User: The target is TsaE, a tRNA threonylcarbamoyladenosine biosynthesis protein from unclassified Flavobacteriaceae.

Target sequence: MELIYSLNEIDSISQKISNKLENKVVTFKGPMGSGKTTMIKSICRQLGFDDNVSSPTFSIVNSYENSSNDMIFHLDLYRIEKIEELMDIGIEEYLDSGNWCFIEWPEIIDRLLNFKHTQIELSILNNFKRRIKIK

Starting minibinder, 91 residues: MATETHSFFVRVGERYREFQVRVAPDDTVVEAYILVKDENGKLRWAEVDPRKLQRAYEAMLELARKHGRFARVDLSAEDLEDDPEIRAALR

Computed backbone of the complex, before any changes:
């Protein structure tokens, strides 16, 4: 699936995306400023999860909860230098948990993603328009 | 009273475990949780005594001042691995 959208349409686009997600693990690729984080937050709302975000100044994992205490994990791997740092915290437990996992900057864990997962790629067309590709 | 929520990793035994704390403006930990697996293998927060995370939170703040990045707290003089509540939650 491939769509072009304006940033003010993000909630309608995220609704379409959330209805089509078949895999709990979803990777987000795209340059800085492409709107990955904003899109993830919108998808979480569409899935019925509150923006109950910790202040993750020093954690790469943000969690969202719904009224049933189900969880979504939002991982931002931008600042990770070695995969060993992720293995130390047990990242595979997040990936294998059956919880939603939305992962920004997934390249360092490509070799761990040897199972079905959804791949989302964002591209910047201009200050207000983005392209989203879902594989 | 405005509280802040922080998540960070603390070494428990041979690996790091994720904790979440709610802190008051004076940096007192007033609620604390450890991430655990339920019977279906899903991850969820389990409440733990917030006093047990006070030193870990303070160590996290110190690491943040020095590095400003992903912090993994190691309290090797701290006895969380032997704490019955923590062990029960990770069982």
């Amino acid at each position: 699936m491939e769509l072009i959208y304006s940033l003010n349409e993000i909630d309608s686009i995220s609704q379409k995306i959330s209805n089509k997600l078949e895999n709990k693990v979803v990777t987000f690729k795209g340059p800085m400023g492409s709107g990955k984080t904003t899109m993830i937050k919108s998808i979480c709302r569409q899935l019925g999860f509150d923006d109950n975000v910790s202040s993750p100044t020093f954690s790469i994992v943000n969690s969202y909860e719904n009224s049933s205490n189900d969880m979504i994990f939002h991982l931002d791997l931008y600042r990770i230098e070695k995969i060993e740092e992720l293995m130390d915290i047990g990242i595979e437990e997040y990936l294998d948990s059956g919880n939603w996992c939305f992962i920004e900057w997934p390249e360092i864990i490509d070799r761990l993603l040897n199972f079905k997962h959804t791949q989302i790629e964002l591209s910047i067309l201009n200050n207000f328009k983005r392209r989203i590709k879902i594989k | 009273m405005a509280t802040e929520t922080h998540s960070f990793f603390v070494r428990v035994g041979e690996r790091y475990r994720e904790f979440q704390v709610r802190v008051a403006p004076d940096d007192t930990v007033v609620e604390a949780y450890i991430l655990v697996k339920d019977e279906n293998g899903k991850l969820r927060w389990a409440e733990v005594d917030p006093r047990k995370l006070q030193r870990a939170y303070e160590a996290m703040l110190e690491l943040a001042r020095k590095h400003g990045r992903f912090a993994r707290v190691d309290l090797s003089a701290e006895d969380l691995e032997d704490d019955p509540e923590i062990r029960a939650a990770l069982r």

What is the site like?

Advisor: It spans the target's loop from Asn52 to Ile60, neighbouring strands bearing Val61, Ser63, Met71 and Phe73, and a helical stretch from Glu85 to Ser97. All structures and binding outcomes here come from computation, not experiment.

User: The starting binder is our working design. Is a variant with serine 7 to isoleucine, tyrosine 16 to phenylalanine and lysine 37 to arginine worse at binding?

Advisor: Yes, it is predicted to be worse. Ile7 gives up serine's hydrogen bond to target Ser54, Phe16 keeps its packing but loses a backbone bond to target Asp88, and Arg37 trades packing on target Glu93 for a bond to its backbone. Any could be responsible.

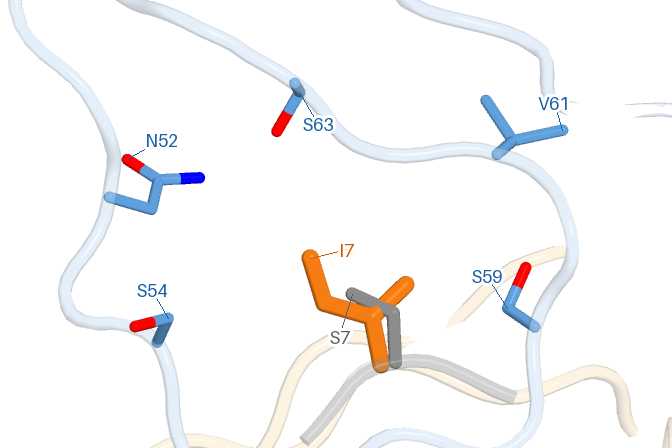
Serine 7 to isoleucine near target Ser54 and Val61, with the old side chain gray, the new orange and target residues blue. Each close-up shows one of several predicted models, with close polar atoms joined by dashes; only those that persist from model to model count as bonds in the text.

User: How does binding shift, if at all, with serine 7 to leucine?

Advisor: Predicted binding holds about steady. The bond to target Ser54 goes, but Leu7 pairs its backbone with target Phe58 and Ser59 and rests against Asn62, which may compensate.

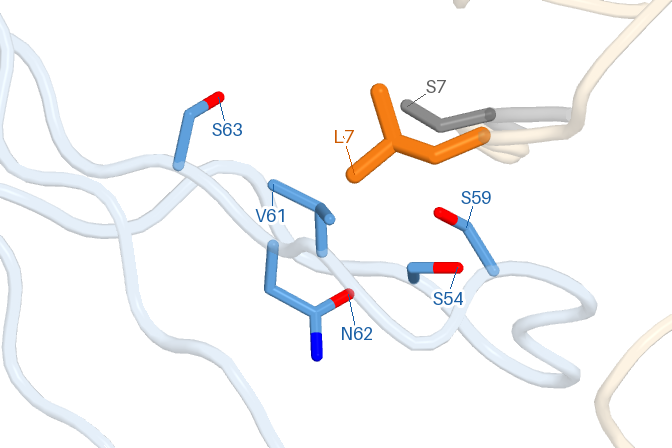
Serine 7 to leucine near target Ser54, Ser59 and Asn62.

User: I need at least the working design's binding. Does phenylalanine 8 to serine with tyrosine 16 to lysine clear that bar?

Advisor: No, it is predicted to fall far short, with no reliable bound arrangement. Phe8 only grazed the target, whereas Tyr16 lay against target Asp88 and Ile89. Losing that ring is a plausible cause, though Phe8 might support the fold.

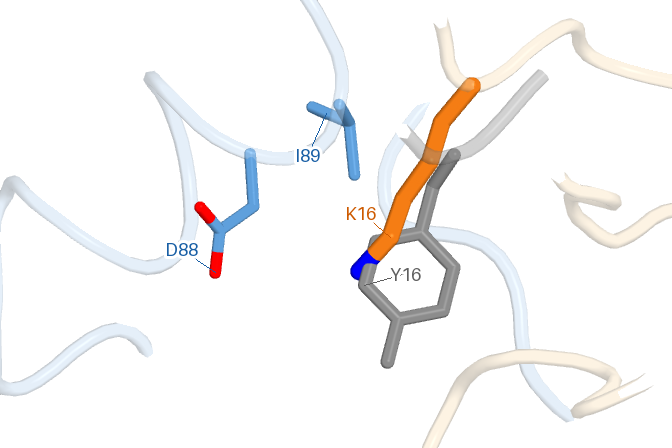
Tyrosine 16 to lysine beside target Asp88 and Ile89.

User: Is the leucine 43 to isoleucine variant worse?

Advisor: Yes, far worse in the prediction. Ile43 still meets target Phe73 and Ser97, but loses Tyr94 and the backbone bond to Asn99. Isoleucine branches right beside the backbone, a shape that may sit badly in this strand.

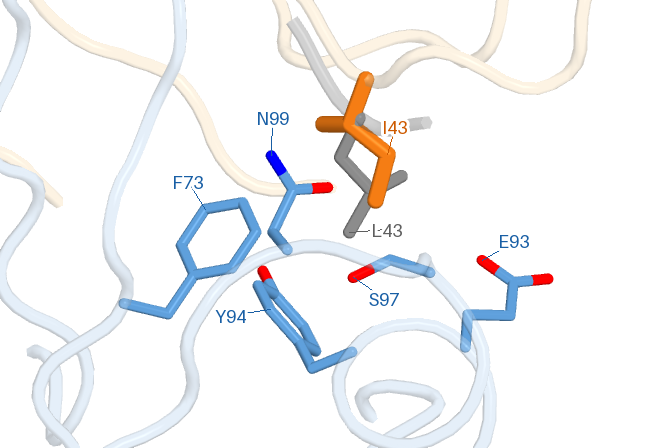
Leucine 43 to isoleucine among target Phe73, Tyr94 and Ser97.

User: What happens with glutamate 18 to arginine plus lysine 37 to glutamate?

Advisor: Predicted binding drops sharply. Arg18 gains a bond to the backbone of target Val61 but loses the one to Tyr94. Glu37 puts a negative charge near target Glu93, where lysine used to pack, so repulsion may contribute.

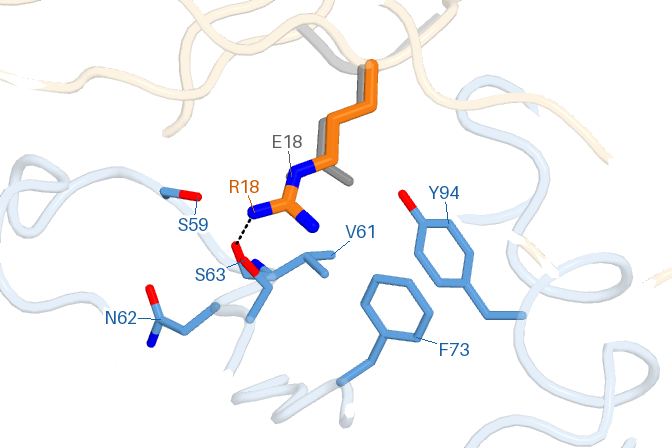
Glutamate 18 to arginine near target Val61 and Tyr94.

User: Does serine 7 to glutamate clear the bar?

Advisor: Yes, it is predicted to surpass it, and becomes the working design. Instead of bonding to target Ser54, Glu7 packs against Val53 and hydrogen-bonds to both the side chain and backbone of Ser63. Binder Thr5 now pairs with the Ser54 backbone. A longer hydrogen-bond acceptor seems to suit this polar spot.

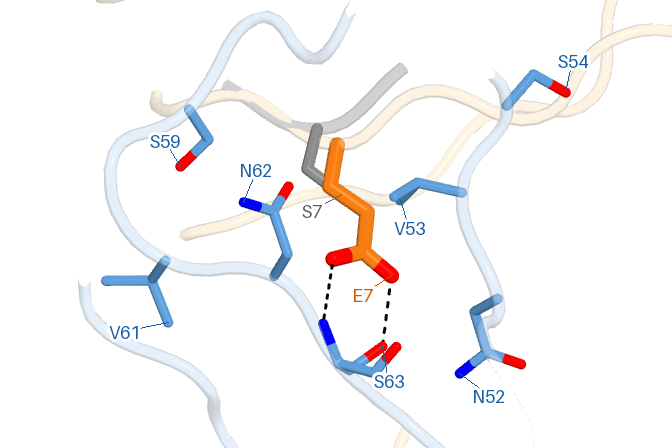
Serine 7 to glutamate near target Val53, Ser54 and Ser63.

User: Is a variant with glutamate 4 to glutamine, arginine 17 to alanine and leucine 43 to proline worse?

Advisor: Yes, it is predicted to be much worse, and no dependable pose emerges. Glu4 rested on target Ser54, and Arg17 only brushed target Glu93. Proline is my main suspect, since it lacks a backbone NH and could distort the strand facing target Phe73 and Tyr94.

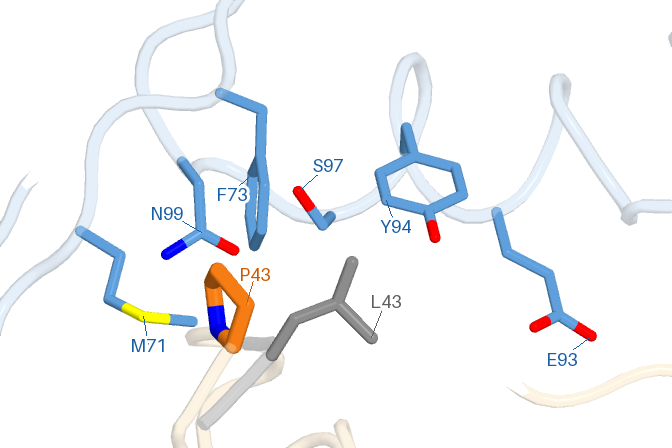
Leucine 43 to proline, laid onto the earlier design's pose near target Phe73, Tyr94 and Asn99.

User: How does binding shift with lysine 42 to leucine, tryptophan 45 to methionine and methionine 60 to valine?

Advisor: Steeply downward, by prediction. Leu42 escapes a like charge, target Lys24, and touches Gly98. However, Met45 keeps target Met71 without tryptophan's bond to Ser63, Val60 loses target Phe58, and binder Thr5 loses its backbone pairing. The losses may add up.

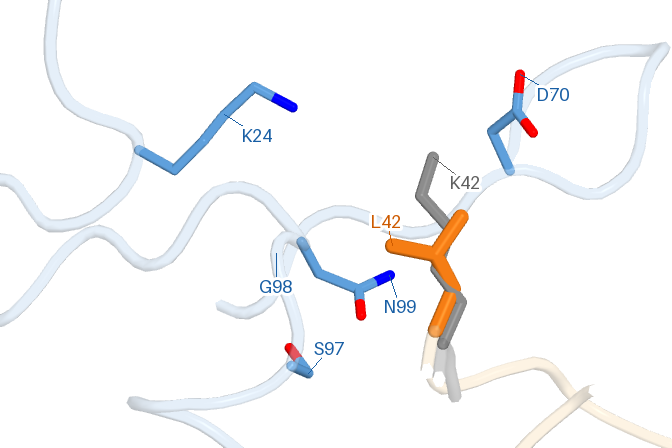
Lysine 42 to leucine near target Lys24 and Gly98.

User: Does glutamate 18 to glutamine with alanine 71 to valine meet the bar?

Advisor: Yes, it is predicted to exceed it, so both replacements carry forward. Gln18 keeps the bond to target Tyr94 and adds one to the Val61 backbone, plausibly because an amide can donate as well as accept. Val71 retains the backbone pairing with target Phe58, and binder Lys42 gains a salt bridge to target Asp70. The credit cannot be divided.

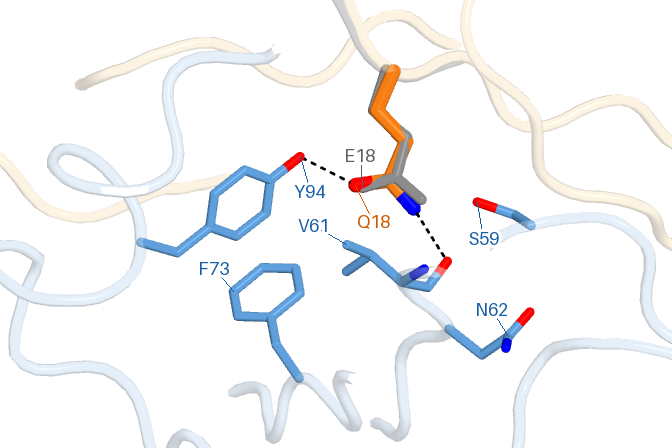
Glutamate 18 to glutamine near target Val61 and Tyr94.

User: Is methionine 60 to alanine with phenylalanine 70 to proline worse?

Advisor: No, it is predicted to be about equivalent. Both residues largely withdraw, Ala60 from target Phe58 and Pro70 from target Phe58, Ser59, Ile60 and Arg79. Binder Tyr57 and Leu61 move against Phe58, perhaps filling in.

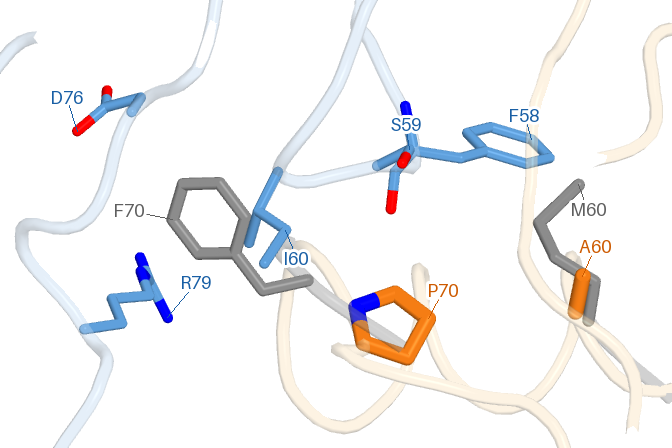
Phenylalanine 70 to proline and methionine 60 to alanine around target Phe58 and Ile60.

User: Which way does binding move with threonine 5 to histidine and alanine 64 to arginine?

Advisor: Downward, in the model. His5 keeps threonine's contacts and adds a bond to the backbone of target Asn52. Arg64 still meets target Phe58, but binder Met60 loses that ring, and binder Phe70 loses target Ser59 and Arg79. The bulky arginine may crowd them out.

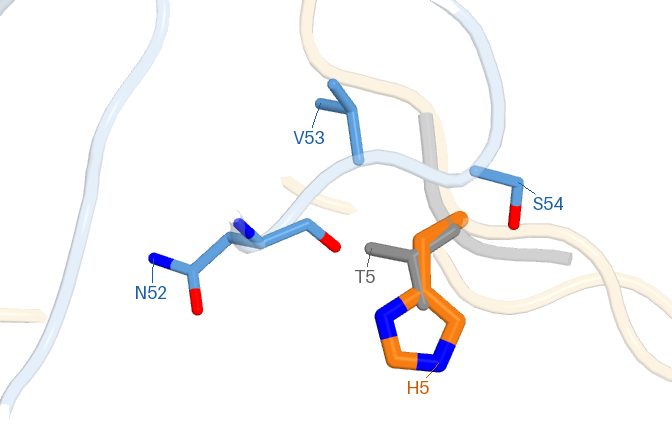
Threonine 5 to histidine beside target Asn52, Val53 and Ser54.

User: Does a variant with phenylalanine 8 to leucine, alanine 64 to isoleucine and phenylalanine 70 to leucine clear the bar?

Advisor: No, it is predicted to fall short. Leu8 has no lasting target contact, and Leu70 loses phenylalanine's packing and its backbone bond to target Phe58. Ile64 touches Phe58 while binder Met60 again loses it, hinting that position 64 has little spare room.

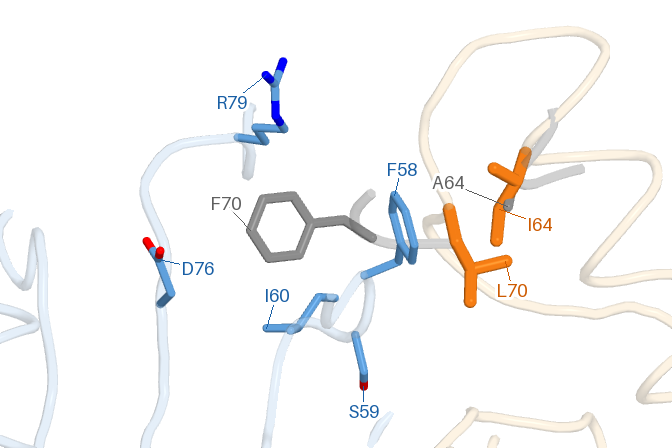
Phenylalanine 70 to leucine and alanine 64 to isoleucine near target Phe58 and Ile60.

User: Is leucine 35 to isoleucine with glycine 68 to aspartate worse?

Advisor: No, the prediction is about level. Ile35 keeps target Phe73 and exchanges Tyr94 for Met71, staying on a hydrophobic surface. Asp68 only skims target Phe58 and Arg79, where glycine had no regular contact.

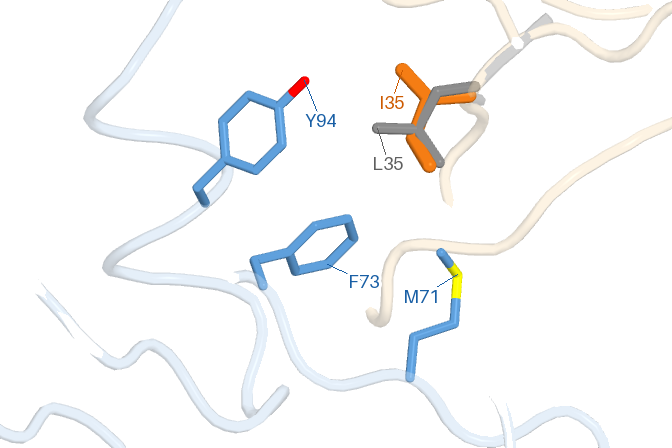
Leucine 35 to isoleucine among target Met71, Phe73 and Tyr94.

User: How does binding shift with glutamine 20 to aspartate and phenylalanine 70 to alanine?

Advisor: It is predicted to weaken. Position 20 stays peripheral. Ala70 gives up the packing on target Ser59, Ile60 and Arg79, and both it and binder Val71 lose their backbone bonds to target Phe58, suggesting a loosened binder loop.

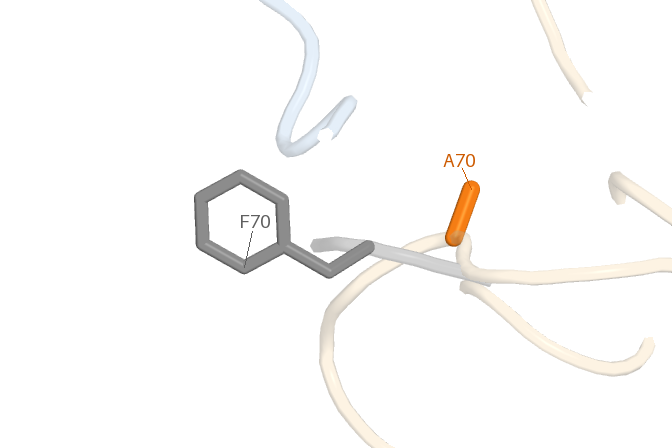
Phenylalanine 70 to alanine, with the old binder laid onto the new pose and no target residue close enough to draw.

User: Does leucine 43 to alanine with phenylalanine 70 to isoleucine reach the bar?

Advisor: Yes, it is predicted to roughly match it, leaving the working design unchanged. Ala43 keeps only target Phe73, while Ile70 loses packing but pairs its backbone with target Ile60 as well as Phe58. That may offset the loss, or position 43 may tolerate shrinking better than branching near the backbone.

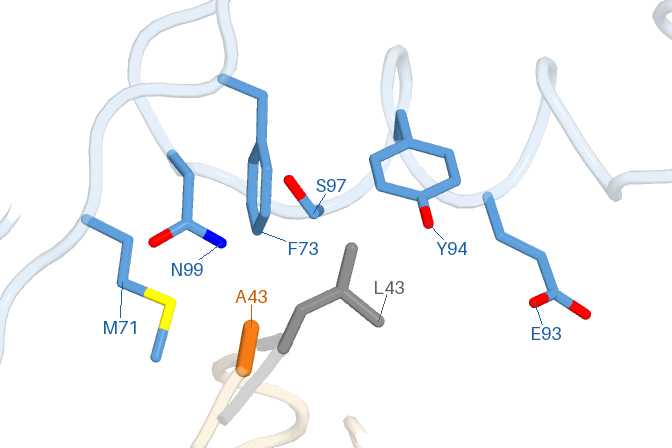
Leucine 43 to alanine near target Phe73, Tyr94 and Ser97.

User: Is the arginine 69 to proline variant worse?

Advisor: No, predicted binding is about the same. Arginine's hydrogen bond to target Thr57 gives way to packing on Arg79, while binder Phe70 leaves target Ser59 and Arg79 for Ile80. It looks like an even trade.

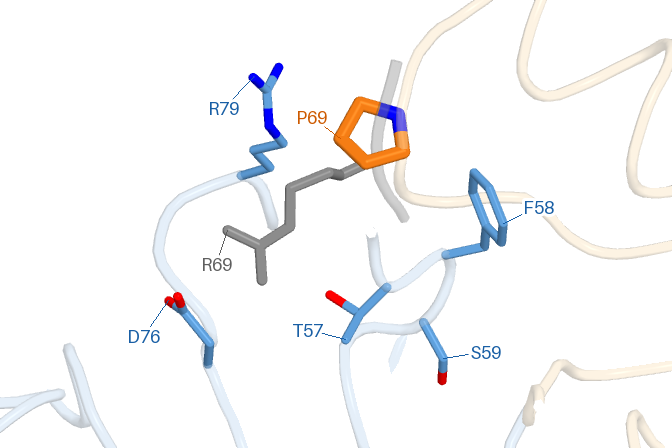
Arginine 69 to proline near target Thr57 and Arg79.

User: How does binding shift with arginine 44 to isoleucine, arginine 69 to proline and phenylalanine 70 to proline?

Advisor: Predicted binding rises, and all three replacements enter the working design. Pro69 drops target Thr57, lies against Phe58 and bonds through its backbone to Arg79. Pro70 loses the backbone bond to target Phe58 but keeps the packing on Ser59, Ile60 and Arg79. Neither proline brought a gain in its earlier variant, so together they may stiffen the loop in a fitting shape. Ile44, like arginine, hardly reaches target Met71, but could help indirectly.

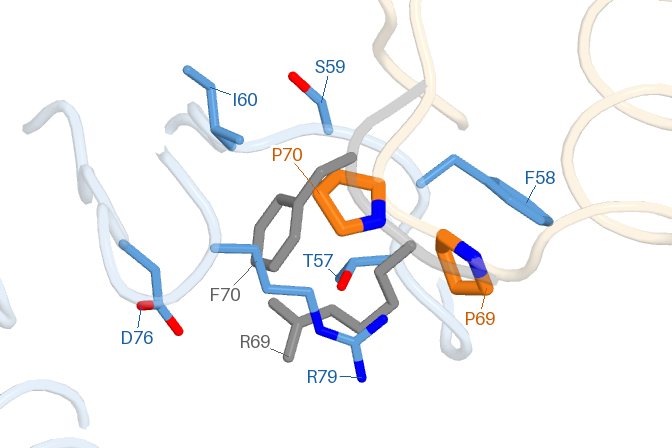
Arginine 69 to proline and phenylalanine 70 to proline near target Phe58, Ile60 and Arg79.

User: Does glutamine 18 to glutamate with isoleucine 44 to glutamate clear the bar?

Advisor: No, it is predicted to miss it. Glu18 keeps target Tyr94 but cannot donate a bond to the Val61 backbone, and binder Thr5 loses its pairing with target Ser54. Glu44 stays peripheral. This supports glutamine at 18 without isolating it.

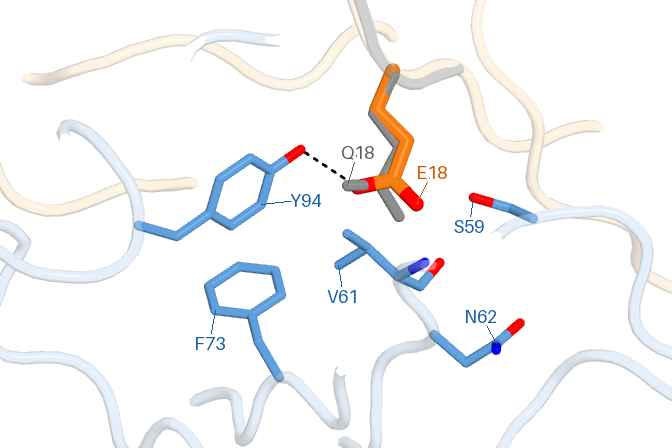
Glutamine 18 to glutamate near target Val61 and Tyr94.

User: Which design is best overall?

Advisor: The working design, carrying Glu7, Gln18, Ile44, Pro69, Pro70 and Val71. It is predicted to bind far better than the start, with a confidently modelled interface.

Final sequence: MATETHEFFVRVGERYRQFQVRVAPDDTVVEAYILVKDENGKLIWAEVDPRKLQRAYEAMLELARKHGPPVRVDLSAEDLEDDPEIRAALR

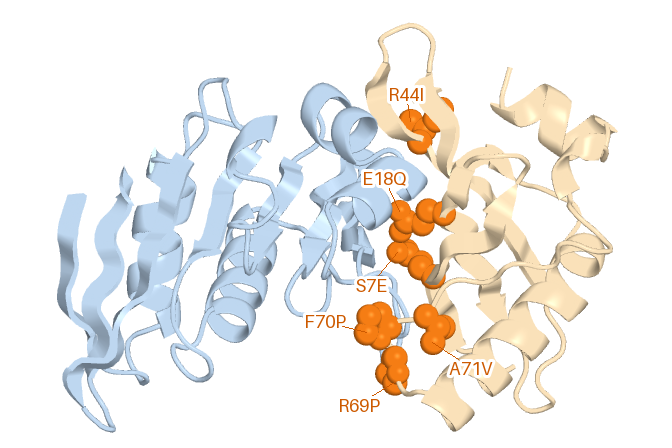
The final complex, with the target pale blue, the binder pale orange and side chains that differ from the start as orange spheres.

User: What does this target want from a binder?

Advisor: The predictions favor well-matched hydrogen bonds around a hydrophobic centre. Binder Glu7 reaches target Ser63, Thr5 pairs with the target's Ser54 backbone, and an amide at 18 bridges target Val61 and Tyr94. Binder Phe9, Leu35, Leu43 and Trp45 cover the patch formed by target Val61, Met71, Phe73, Ile89 and Tyr94, with Tyr16 against target Asp88 and Ile89.

Positive side chains at 15, 37, 42 and 72 complement the target's Glu93, Asp70 and Asp88. Target Phe58 is enclosed by binder Met60, a small residue at 64 and the Pro69, Pro70, Val71 loop.

The clearest thing to avoid is isoleucine at 43. Proline there, lysine at 16, a charge at 18, an acid at 37, bulk at 64, and alanine or leucine at 70 also look unfavorable, though that evidence comes from combined replacements.